A binder for this site has to satisfy two kinds of chemistry at once. The target, a STAS/SEC14 domain-containing protein from Sphingomonas chungangi, presents a helix rich in hydrophobic side chains next to loops that carry acidic ones. The binder is an antibody Fv.

Target sequence: MIERVWDEETGIIYVSGLGEWTQADVDDHYSALRRMIGDLRREGKPIRVLSDISQATRQGYAREEHILTQMRRTFRAGDRVAMVTAGASDKAYVRSIVTGLDIAVFASKLPAEMWLLLDEVGAPPPSP

Starting heavy and light chains: VH: QVQLVQSGAELKKPGSSVKVSCKASGYNLEYIIFNWVKQAPGQGLEWIGRISRLNDKTHYNQDFKDKATLTVDKSTNTAYMELSSLRSEDTAVYYCARILAHVLYDWGQGTLVTVSS VL: DIQMTQSPSTLSASVGDRVTITCKASENVSEYLSWYQQKPGKAPKLLIYGISYLLTGVPSRFSGSGSGTDFTLTISSLQPDDFATYYCGQSKKLPITFGQGTKVEVK

Predicted starting complex, target first:
């Protein structure tokens, strides 16, 4: 299951991914996310996404490649995208998958939120 | 980098009012939430309240509800705190601060308000 | 309101000492605990957020630990620049509340 919520107080799109996903789950999510992002761009708002996958299982190679394709179709230069994993092992795994994308990976939510909200691009926070 | 610059020191008589300003400059100012903090001489920190630039929504510490009024001017990115019916215990340094990821990340330099007869 | 209690109120220490400051919340504040440093005549400065995350530029001799209601700021080897007053703060629930402060001064 994948959900998305716009938080107008922070300007962050919160995505929550739980468990294992079908291709339809992924396609439905990215279709809705692109619509939400499109609305925000028309309003002149910056795009900041926190994707909490700490409760997701590893999806497997074919699904992960499809997700990467969807990410490339969705995000542009200047967007800030943070992924939050369950811990250091999953952080390393996810980082290896998204190496070719401008996506920051974190092991907890607060440093991800801090990074998304900072005015300047900074170094990733130290591993927990 | 966001910078917060506050108005200068104020010397006031009991019963009067004062309006302290806090001007924000930098990036990402549309979502800024201004917080105000009191520090009486030799004392700790006491949160007064906050105001959102986006929608003017305020939250007040109950202890300051009848003392402080928070406003914001979106065109200048300037927050204001007005303190009414000034008394000697209102003598303090007043800070504005920007909240970021649930913490008071950027701080203004402070404004000394002295209330004396 | 969530009460934050720091101890000690004042701590005398020498350069090179290991300094430990504790902070206790009257109820669970989860990870929404921060530490601030304040020098005389200056605004507070954020050091640590989320219990243990150091801001960029904060020396690695500073560390935070704890969970829920009990938290600790540690300076592993006190330096001359570290003589200051330290405050813990919680931001889980409004009003934001702070500990009373711990003054770290020259022994």
């Amino acid at each position: 299951m994948i959900e998305r919520v716009w938080d107008e107080e922070t300007g962050i799109i919160y995505v929550s991914g739980l468990g294992e996903w079908t291709q339809a789950d992924v396609d439905d999510h990215y279709s809705a996310l692109r619509r939400m992002i499109g609305d925000l761009r028309r309003e002149g708002k910056p795009i900041r996404v926190l994707s909490d996958i700490s409760q997701a299982t590893r999806q497997g190679y074919a699904r992960e490649e499809h997700i990467l394709t969807q990410m490339r179709r969705t995000f542009r230069a200047g967007d800030r995208v943070a992924m939050v994993t369950a811990g250091a092992s999953d952080k390393a795994y996810v980082r290896s998958i998204v190496t070719g994308l401008d996506i920051a990976v974190f092991a907890s939510k607060l440093p991800a939120e801090m990074w998304l909200l900072l005015d300047e691009v900074g170094a990733p926070p130290p591993s927990p | 980098q966001v910078q917060l610059v506050q108005s200068g020191a104020e010397l006031k008589k009991p019963g009067s009012s004062v309006k302290v300003s806090c001007k924000a400059s930098g990036y990402n100012l549309e979502y800024i939430i201004f917080n105000w903090v009191k520090q009486a001489p030799g004392q700790g920190l006491e949160w007064i309240g906050r105001i959102s630039r986006l929608n003017d929504k305020t939250h007040y510490n109950q202890d300051f509800k009848d003392k402080a009024t928070l406003t914001v001017d979106k065109s200048t990115n300037t927050a204001y705190m007005e303190l009414s019916s000034l008394r000697s215990e209102d003598t303090a340094v007043y800070y504005c601060a920007r909240i970021l990821a649930h913490v008071l990340y950027d701080w203004g330099q402070g404004t000394l308000v002295t209330v004396s007869s | 309101d969530i009460q934050m209690t720091q101890s000690p109120s004042t701590l005398s220490a020498s350069v090179g000492d290991r300094v430990t400051i504790t902070c206790k919340a009257s109820e669970n504040v989860s990870e929404y605990l921060s530490w601030y440093q304040q020098k005389p005549g200056k605004a507070p400065k954020l050091l640590i957020y989320g219990i243990s995350y150091l801001l960029t530029g904060v020396p690695s001799r500073f560390s935070g630990s704890g969970s829920g209601t009990d938290f600790t700021l540690t300076i592993s080897s006190l330096q001359p620049d570290d003589f200051a007053t330290y405050y813990c703060g919680q931001s889980k629930k409004l009003p934001i509340t702070f500990g009373q402060g711990t003054k770290v001064e020259v022994k």

Nothing here is measured in a laboratory: the structures are predicted, and every effect is judged by computation from the modelled interface. Numbering is sequential along each chain. Antibody residues are marked heavy or light, and unmarked residues belong to the target. Each design is made from, and compared with, the best so far, called the template.

## Heavy 30 and 101, light 50

What happens when heavy E30W + A101K and light G50L are combined? Predicted binding is far weaker, and no reliable pose emerges. In the template, heavy Glu30 has no lasting contact, heavy Ala101 rests on Glu113 and Met114, and light Gly50 grazes Leu110. The larger side chains may crowd the helix, but none can be blamed individually.

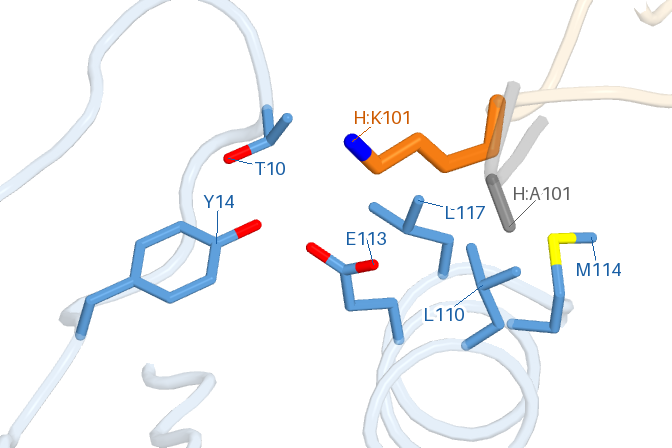
Heavy A101K near Glu113 and Met114, with the old side chain gray, the new one orange and target residues blue, as in all close-ups. These views use one predicted model apiece and draw its polar contacts as dashes; the text goes by what most predictions agree on, which may be fewer bonds.

## Heavy 31

How does heavy Y31R, in CDR-H1, fare? It is computed to be favorable and enters the template. Tyrosine lay against Glu8, Thr10 and Gly11; arginine keeps the latter two, reaches Glu9 and hydrogen-bonds to the Glu8 backbone. A positive hydrogen-bond donor plausibly suits this acidic loop, despite the like charge of Lys45 nearby.

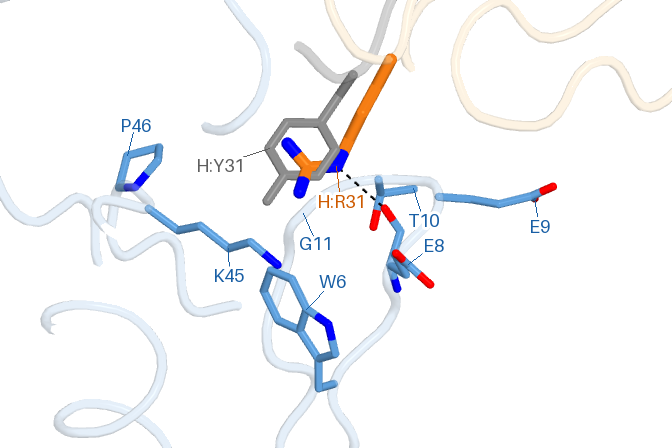
Heavy Y31R with Glu8, Glu9, Thr10, Gly11 and Lys45.

## Heavy 27

What does heavy Y27S do? Predicted binding hardly moves, so the template stays. Serine touches Asp119 as tyrosine did and adds a hydrogen bond to it, while heavy Asn28 joins the contact. The ring appears dispensable.

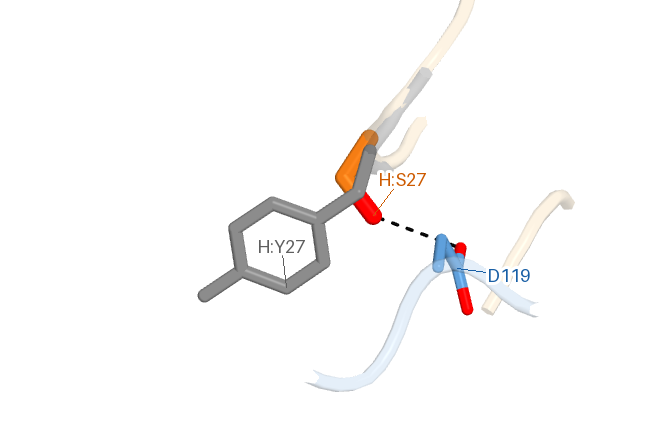
Heavy Y27S beside Asp119.

## Light 53

What follows from light Y53T, in CDR-L2? The computed effect is neutral, and it is not adopted. Tyrosine hydrogen-bonded to Ser108 and leaned on Pro111, whereas threonine only brushes Pro111. New contacts may compensate: heavy Val103 meets Met114, and light Glu31 bonds to the Leu110 backbone.

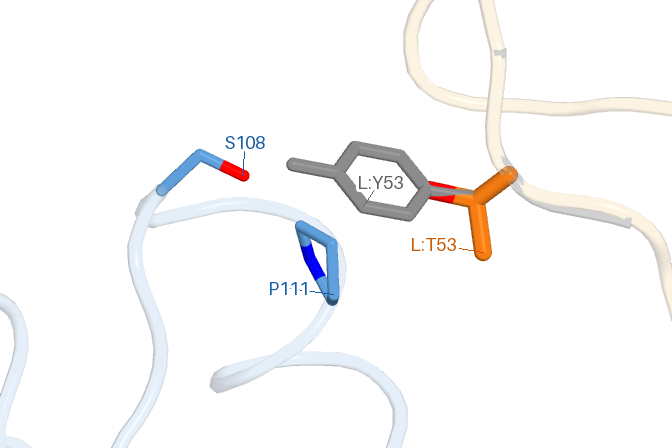
Light Y53T with Ser108 and Pro111.

## Heavy 27 again

How does heavy Y27N compare? Predicted binding is about the same, and tyrosine stays. Asparagine also sits against Asp119; heavy Leu100 gains Leu118 while heavy His102 leaves Leu110. Three quite different side chains serve equally, suggesting a permissive position.

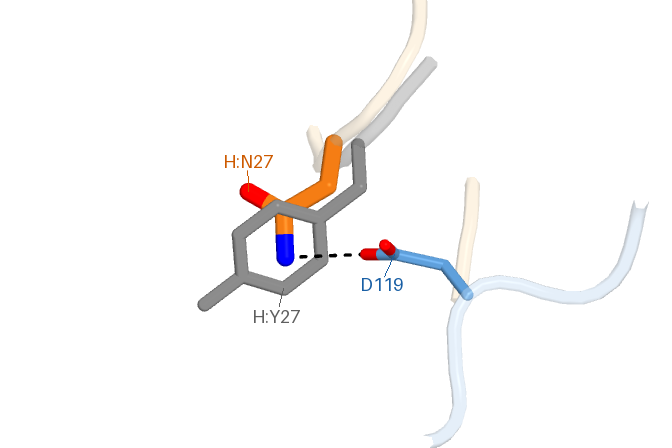
Heavy Y27N beside Asp119.

## Light 50

What comes of light G50A, in CDR-L2? Predicted binding is stronger, and this design becomes the template. Glycine scarcely reached Leu110, but alanine's methyl settles against it, probably filling a small hydrophobic gap. Light Glu31 gains a hydrogen bond to the Lys109 backbone, heavy Asn55 bonds to Glu9, and heavy Val103 meets Met114, although light Tyr53 loses its bond to Ser108.

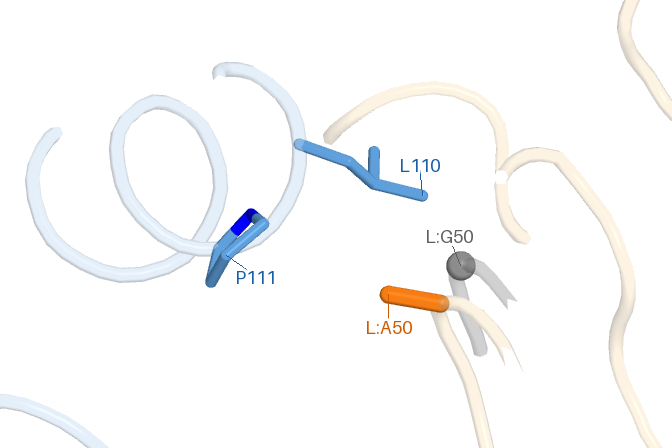
Light G50A with Leu110 and Pro111.

## Light 31

What is the effect of light E31I, in CDR-L1? It is computed to be strongly unfavorable, leaving no dependable pose. Besides touching Leu110, glutamate hydrogen-bonded to Ser108 and the backbone of Lys109 and Leu110. Backbone NH groups at the start of a helix lack partners within it, so a carboxylate probably caps them here. Isoleucine cannot.

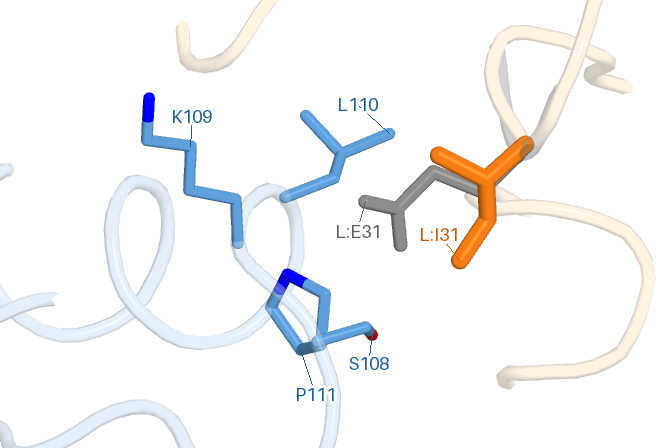
Light E31I, laid onto the template's pose, with Ser108, Lys109 and Leu110.

## Heavy 102

Where does heavy H102K, in CDR-H3, lead? Predicted binding is essentially unchanged, and the template stands. Histidine lay on Leu110, while lysine finds no steady partner. Heavy Val103 now touches Leu110 instead, which may explain why the loss is tolerated.

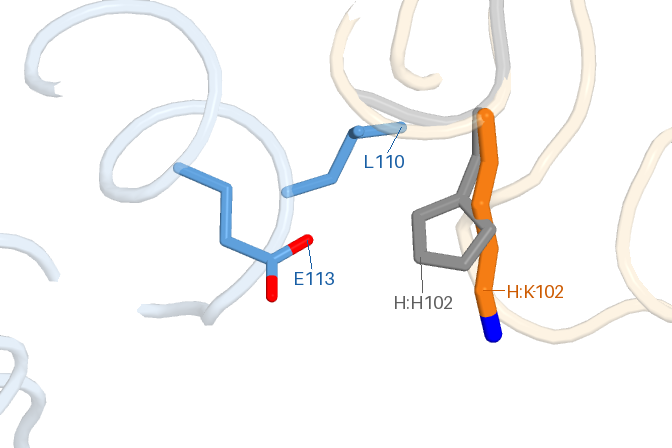
Heavy H102K near Leu110 and Glu113.

## Light 55

What about light L55V, in CDR-L2? It is computed to be neutral and is left behind. Neither leucine nor valine keeps a contact with the target, consistent with a position outside the interface.

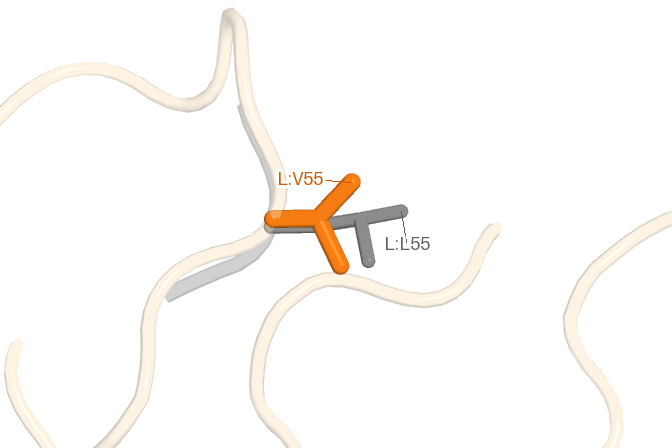
Light L55V, with no target residue close enough to draw.

## Heavy 101 and 103, light 53

How do heavy A101P + V103L and light Y53F behave together? Predicted binding is much weaker. Heavy Pro101 touches Leu117 in place of Glu113 and Met114, while heavy Leu103 keeps valine's contact with Met114. Light Phe53 holds Pro111 but loses Pro126, Ser127 and Pro128, which tyrosine covers in the current template. Either loss could matter, as could proline's constraint on the loop.

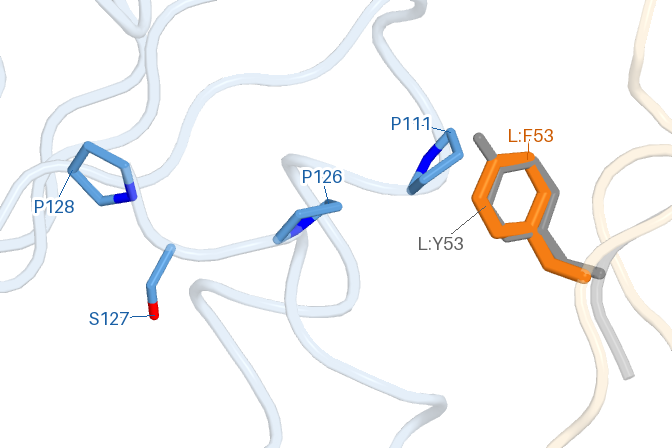
Light Y53F with Pro111, Pro126, Ser127 and Pro128.

## Heavy 54 and 105, light 49

What results from heavy L54Y + Y105S and light Y49P? The set is computed to be very unfavorable, with no trustworthy pose. Heavy Leu54 touched Glu8, heavy Tyr105 covered Met114 and Leu118, and light Tyr49, a framework residue, covered Pro111 and Met114. Removing both rings from the helix is a plausible cause, though the substitutions are not separated.

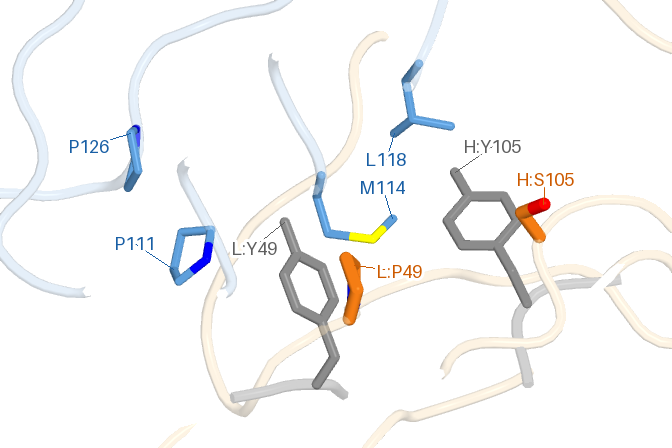
Light Y49P and heavy Y105S with Pro111, Met114 and Leu118.

## Heavy 100

How does heavy L100Y, in CDR-H3, turn out? Predicted binding is far weaker. Tyrosine keeps leucine's contacts with Met114 and Leu117, adds Leu118, and hydrogen-bonds to the backbone of both leucines. Yet Asp119 loses its salt bridge with heavy Arg98 and its contact with heavy Tyr27, and heavy Asn55 releases Glu9. The bulkier ring may win local contacts by displacing its neighbors.

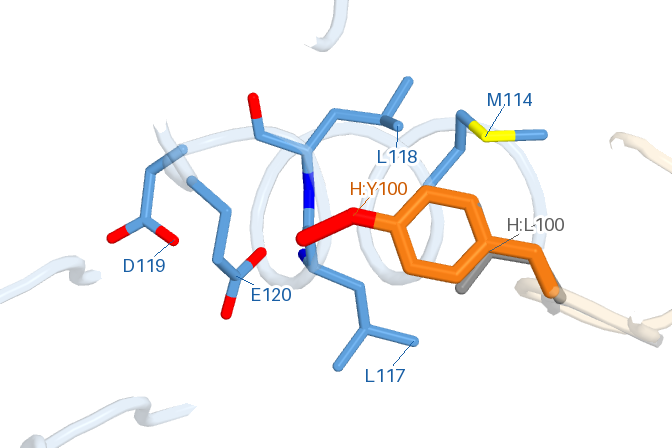
Heavy L100Y with Met114, Leu117, Leu118 and Asp119.

## Heavy 101

What does heavy A101S bring? It is computed to be unfavorable. Serine retains alanine's contacts with Glu113 and Met114 and adds hydrogen bonds to Glu113 and the Leu110 backbone, while heavy Tyr27 leaves Asp119. The contacts alone do not explain the decline; burying a hydroxyl may cost more than its bonds repay.

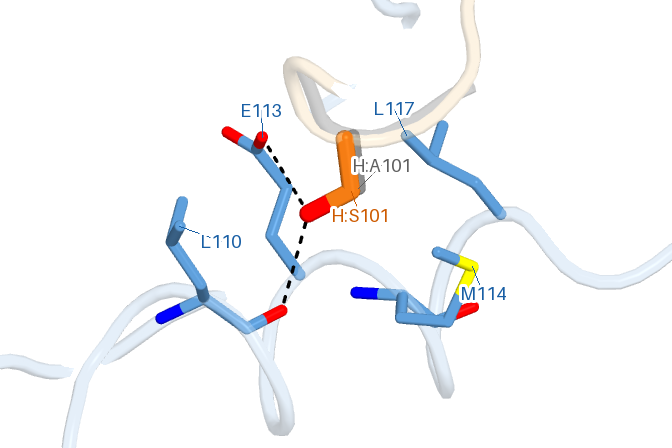
Heavy A101S with Leu110, Glu113 and Met114.

## Heavy 55

What changes with heavy N55S, in CDR-H2? Predicted binding holds level, and the template is kept. Serine takes over asparagine's hydrogen bond to Glu9, and heavy Ser52 adds another, to no evident benefit.

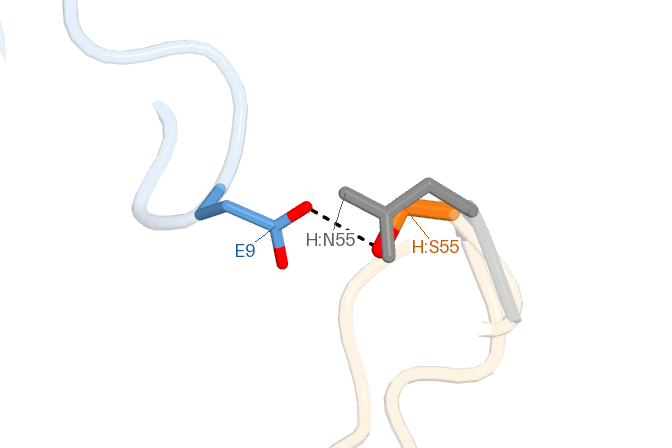
Heavy N55S beside Glu9.

## Heavy 101 again

And heavy A101V? Predicted binding is much weaker. Valine adds Leu110 to alanine's contacts, but heavy Arg98 loses Asp119, light Glu31 loses the Lys109 backbone, and light Tyr53 loses Ser127. With serine also faring worse, the likely reading is a snug space that fits a methyl and little more.

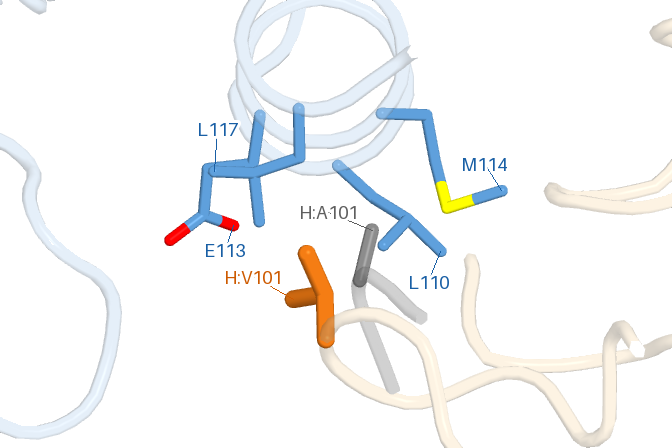
Heavy A101V with Leu110, Glu113 and Met114.

## Heavy 98 and 105, light 49

What do heavy R98Y + Y105N and light Y49R produce? The combination is computed to be highly unfavorable, and the pose becomes uncertain. It removes the charge that paired with Asp119 and puts polar side chains where two tyrosines covered Pro111, Met114 and Leu118. Losing this tyrosine pair again accompanies a steep fall, but again another substitution comes with it.

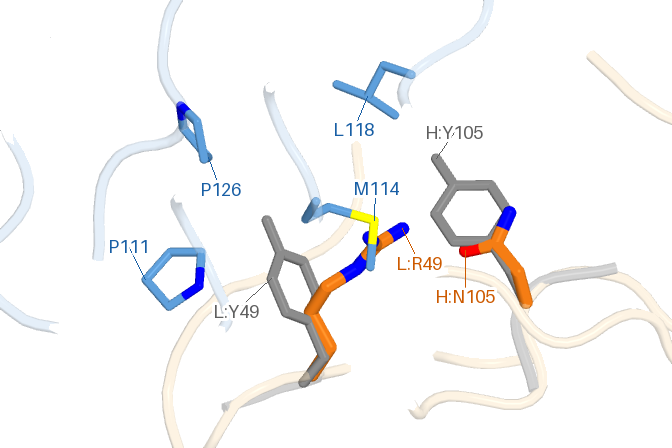
Light Y49R and heavy Y105N, laid onto the template's pose, with Pro111, Met114 and Leu118.

## Heavy 54, 55 and 99

How does heavy L54K + N55I + I99M fare? Predicted binding is stronger, and all three enter the template. Heavy Lys54 keeps leucine's contact with Glu8 and adds a salt bridge, despite nearby Lys45. Heavy Ile55 trades asparagine's hydrogen bond to Glu9 for packing against Glu8 and Glu9. Heavy Met99, like the isoleucine before it, has no stable target contact.

Heavy Arg31 now also forms a salt bridge with Glu8, and heavy Ile33 replaces it against Glu9. Better charge pairing is a reasonable explanation, but the credit belongs to the set.

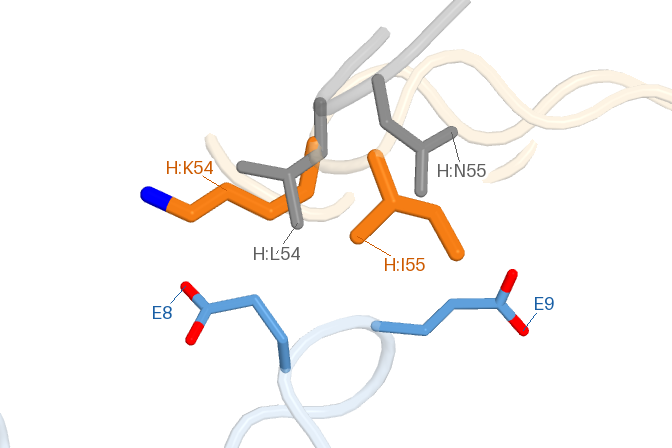
Heavy L54K + N55I with Glu8 and Glu9.

## What this target wants

The best design carries heavy Y31R + L54K + N55I + I99M and light G50A. Its interface is modelled with confidence, and its predicted binding is far stronger than that of the starting design.

Final heavy and light chains: VH: QVQLVQSGAELKKPGSSVKVSCKASGYNLERIIFNWVKQAPGQGLEWIGRISRKIDKTHYNQDFKDKATLTVDKSTNTAYMELSSLRSEDTAVYYCARMLAHVLYDWGQGTLVTVSS VL: DIQMTQSPSTLSASVGDRVTITCKASENVSEYLSWYQQKPGKAPKLLIYAISYLLTGVPSRFSGSGSGTDFTLTISSLQPDDFATYYCGQSKKLPITFGQGTKVEVK

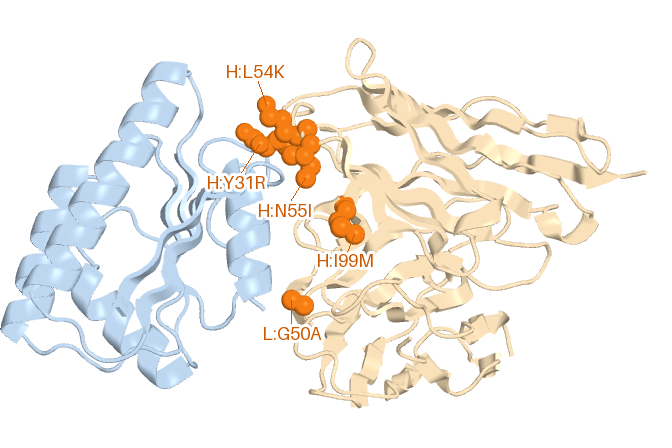
The final complex, target pale blue and binder pale orange, with side chains that differ from the start as orange spheres.

At the acidic loop, the predictions favor positive side chains: heavy Arg31 and Lys54 pair with Glu8, and heavy Arg50 with Glu9. Of these, only heavy Arg31 is tested alone.

Along the helix, they favor closely fitted hydrophobic groups: alanine at light 50 against Leu110, alanine at heavy 101 against Glu113 and Met114, and leucine at heavy 100 against Met114. Light Tyr49 and heavy Tyr105 also cover Met114 and seem worth keeping, although they are only changed in combinations. At the start of the helix, light 31 appears to need a hydrogen-bond acceptor such as glutamate.

Heavy 27 and 102 and light 55 tolerate the substitutions tried, as do heavy 55 with serine and light 53 with threonine. The predictions argue against tyrosine at heavy 100, serine or valine at heavy 101, and isoleucine at light 31. Added contacts are no guarantee of stronger predicted binding, particularly when they come at the expense of contacts elsewhere.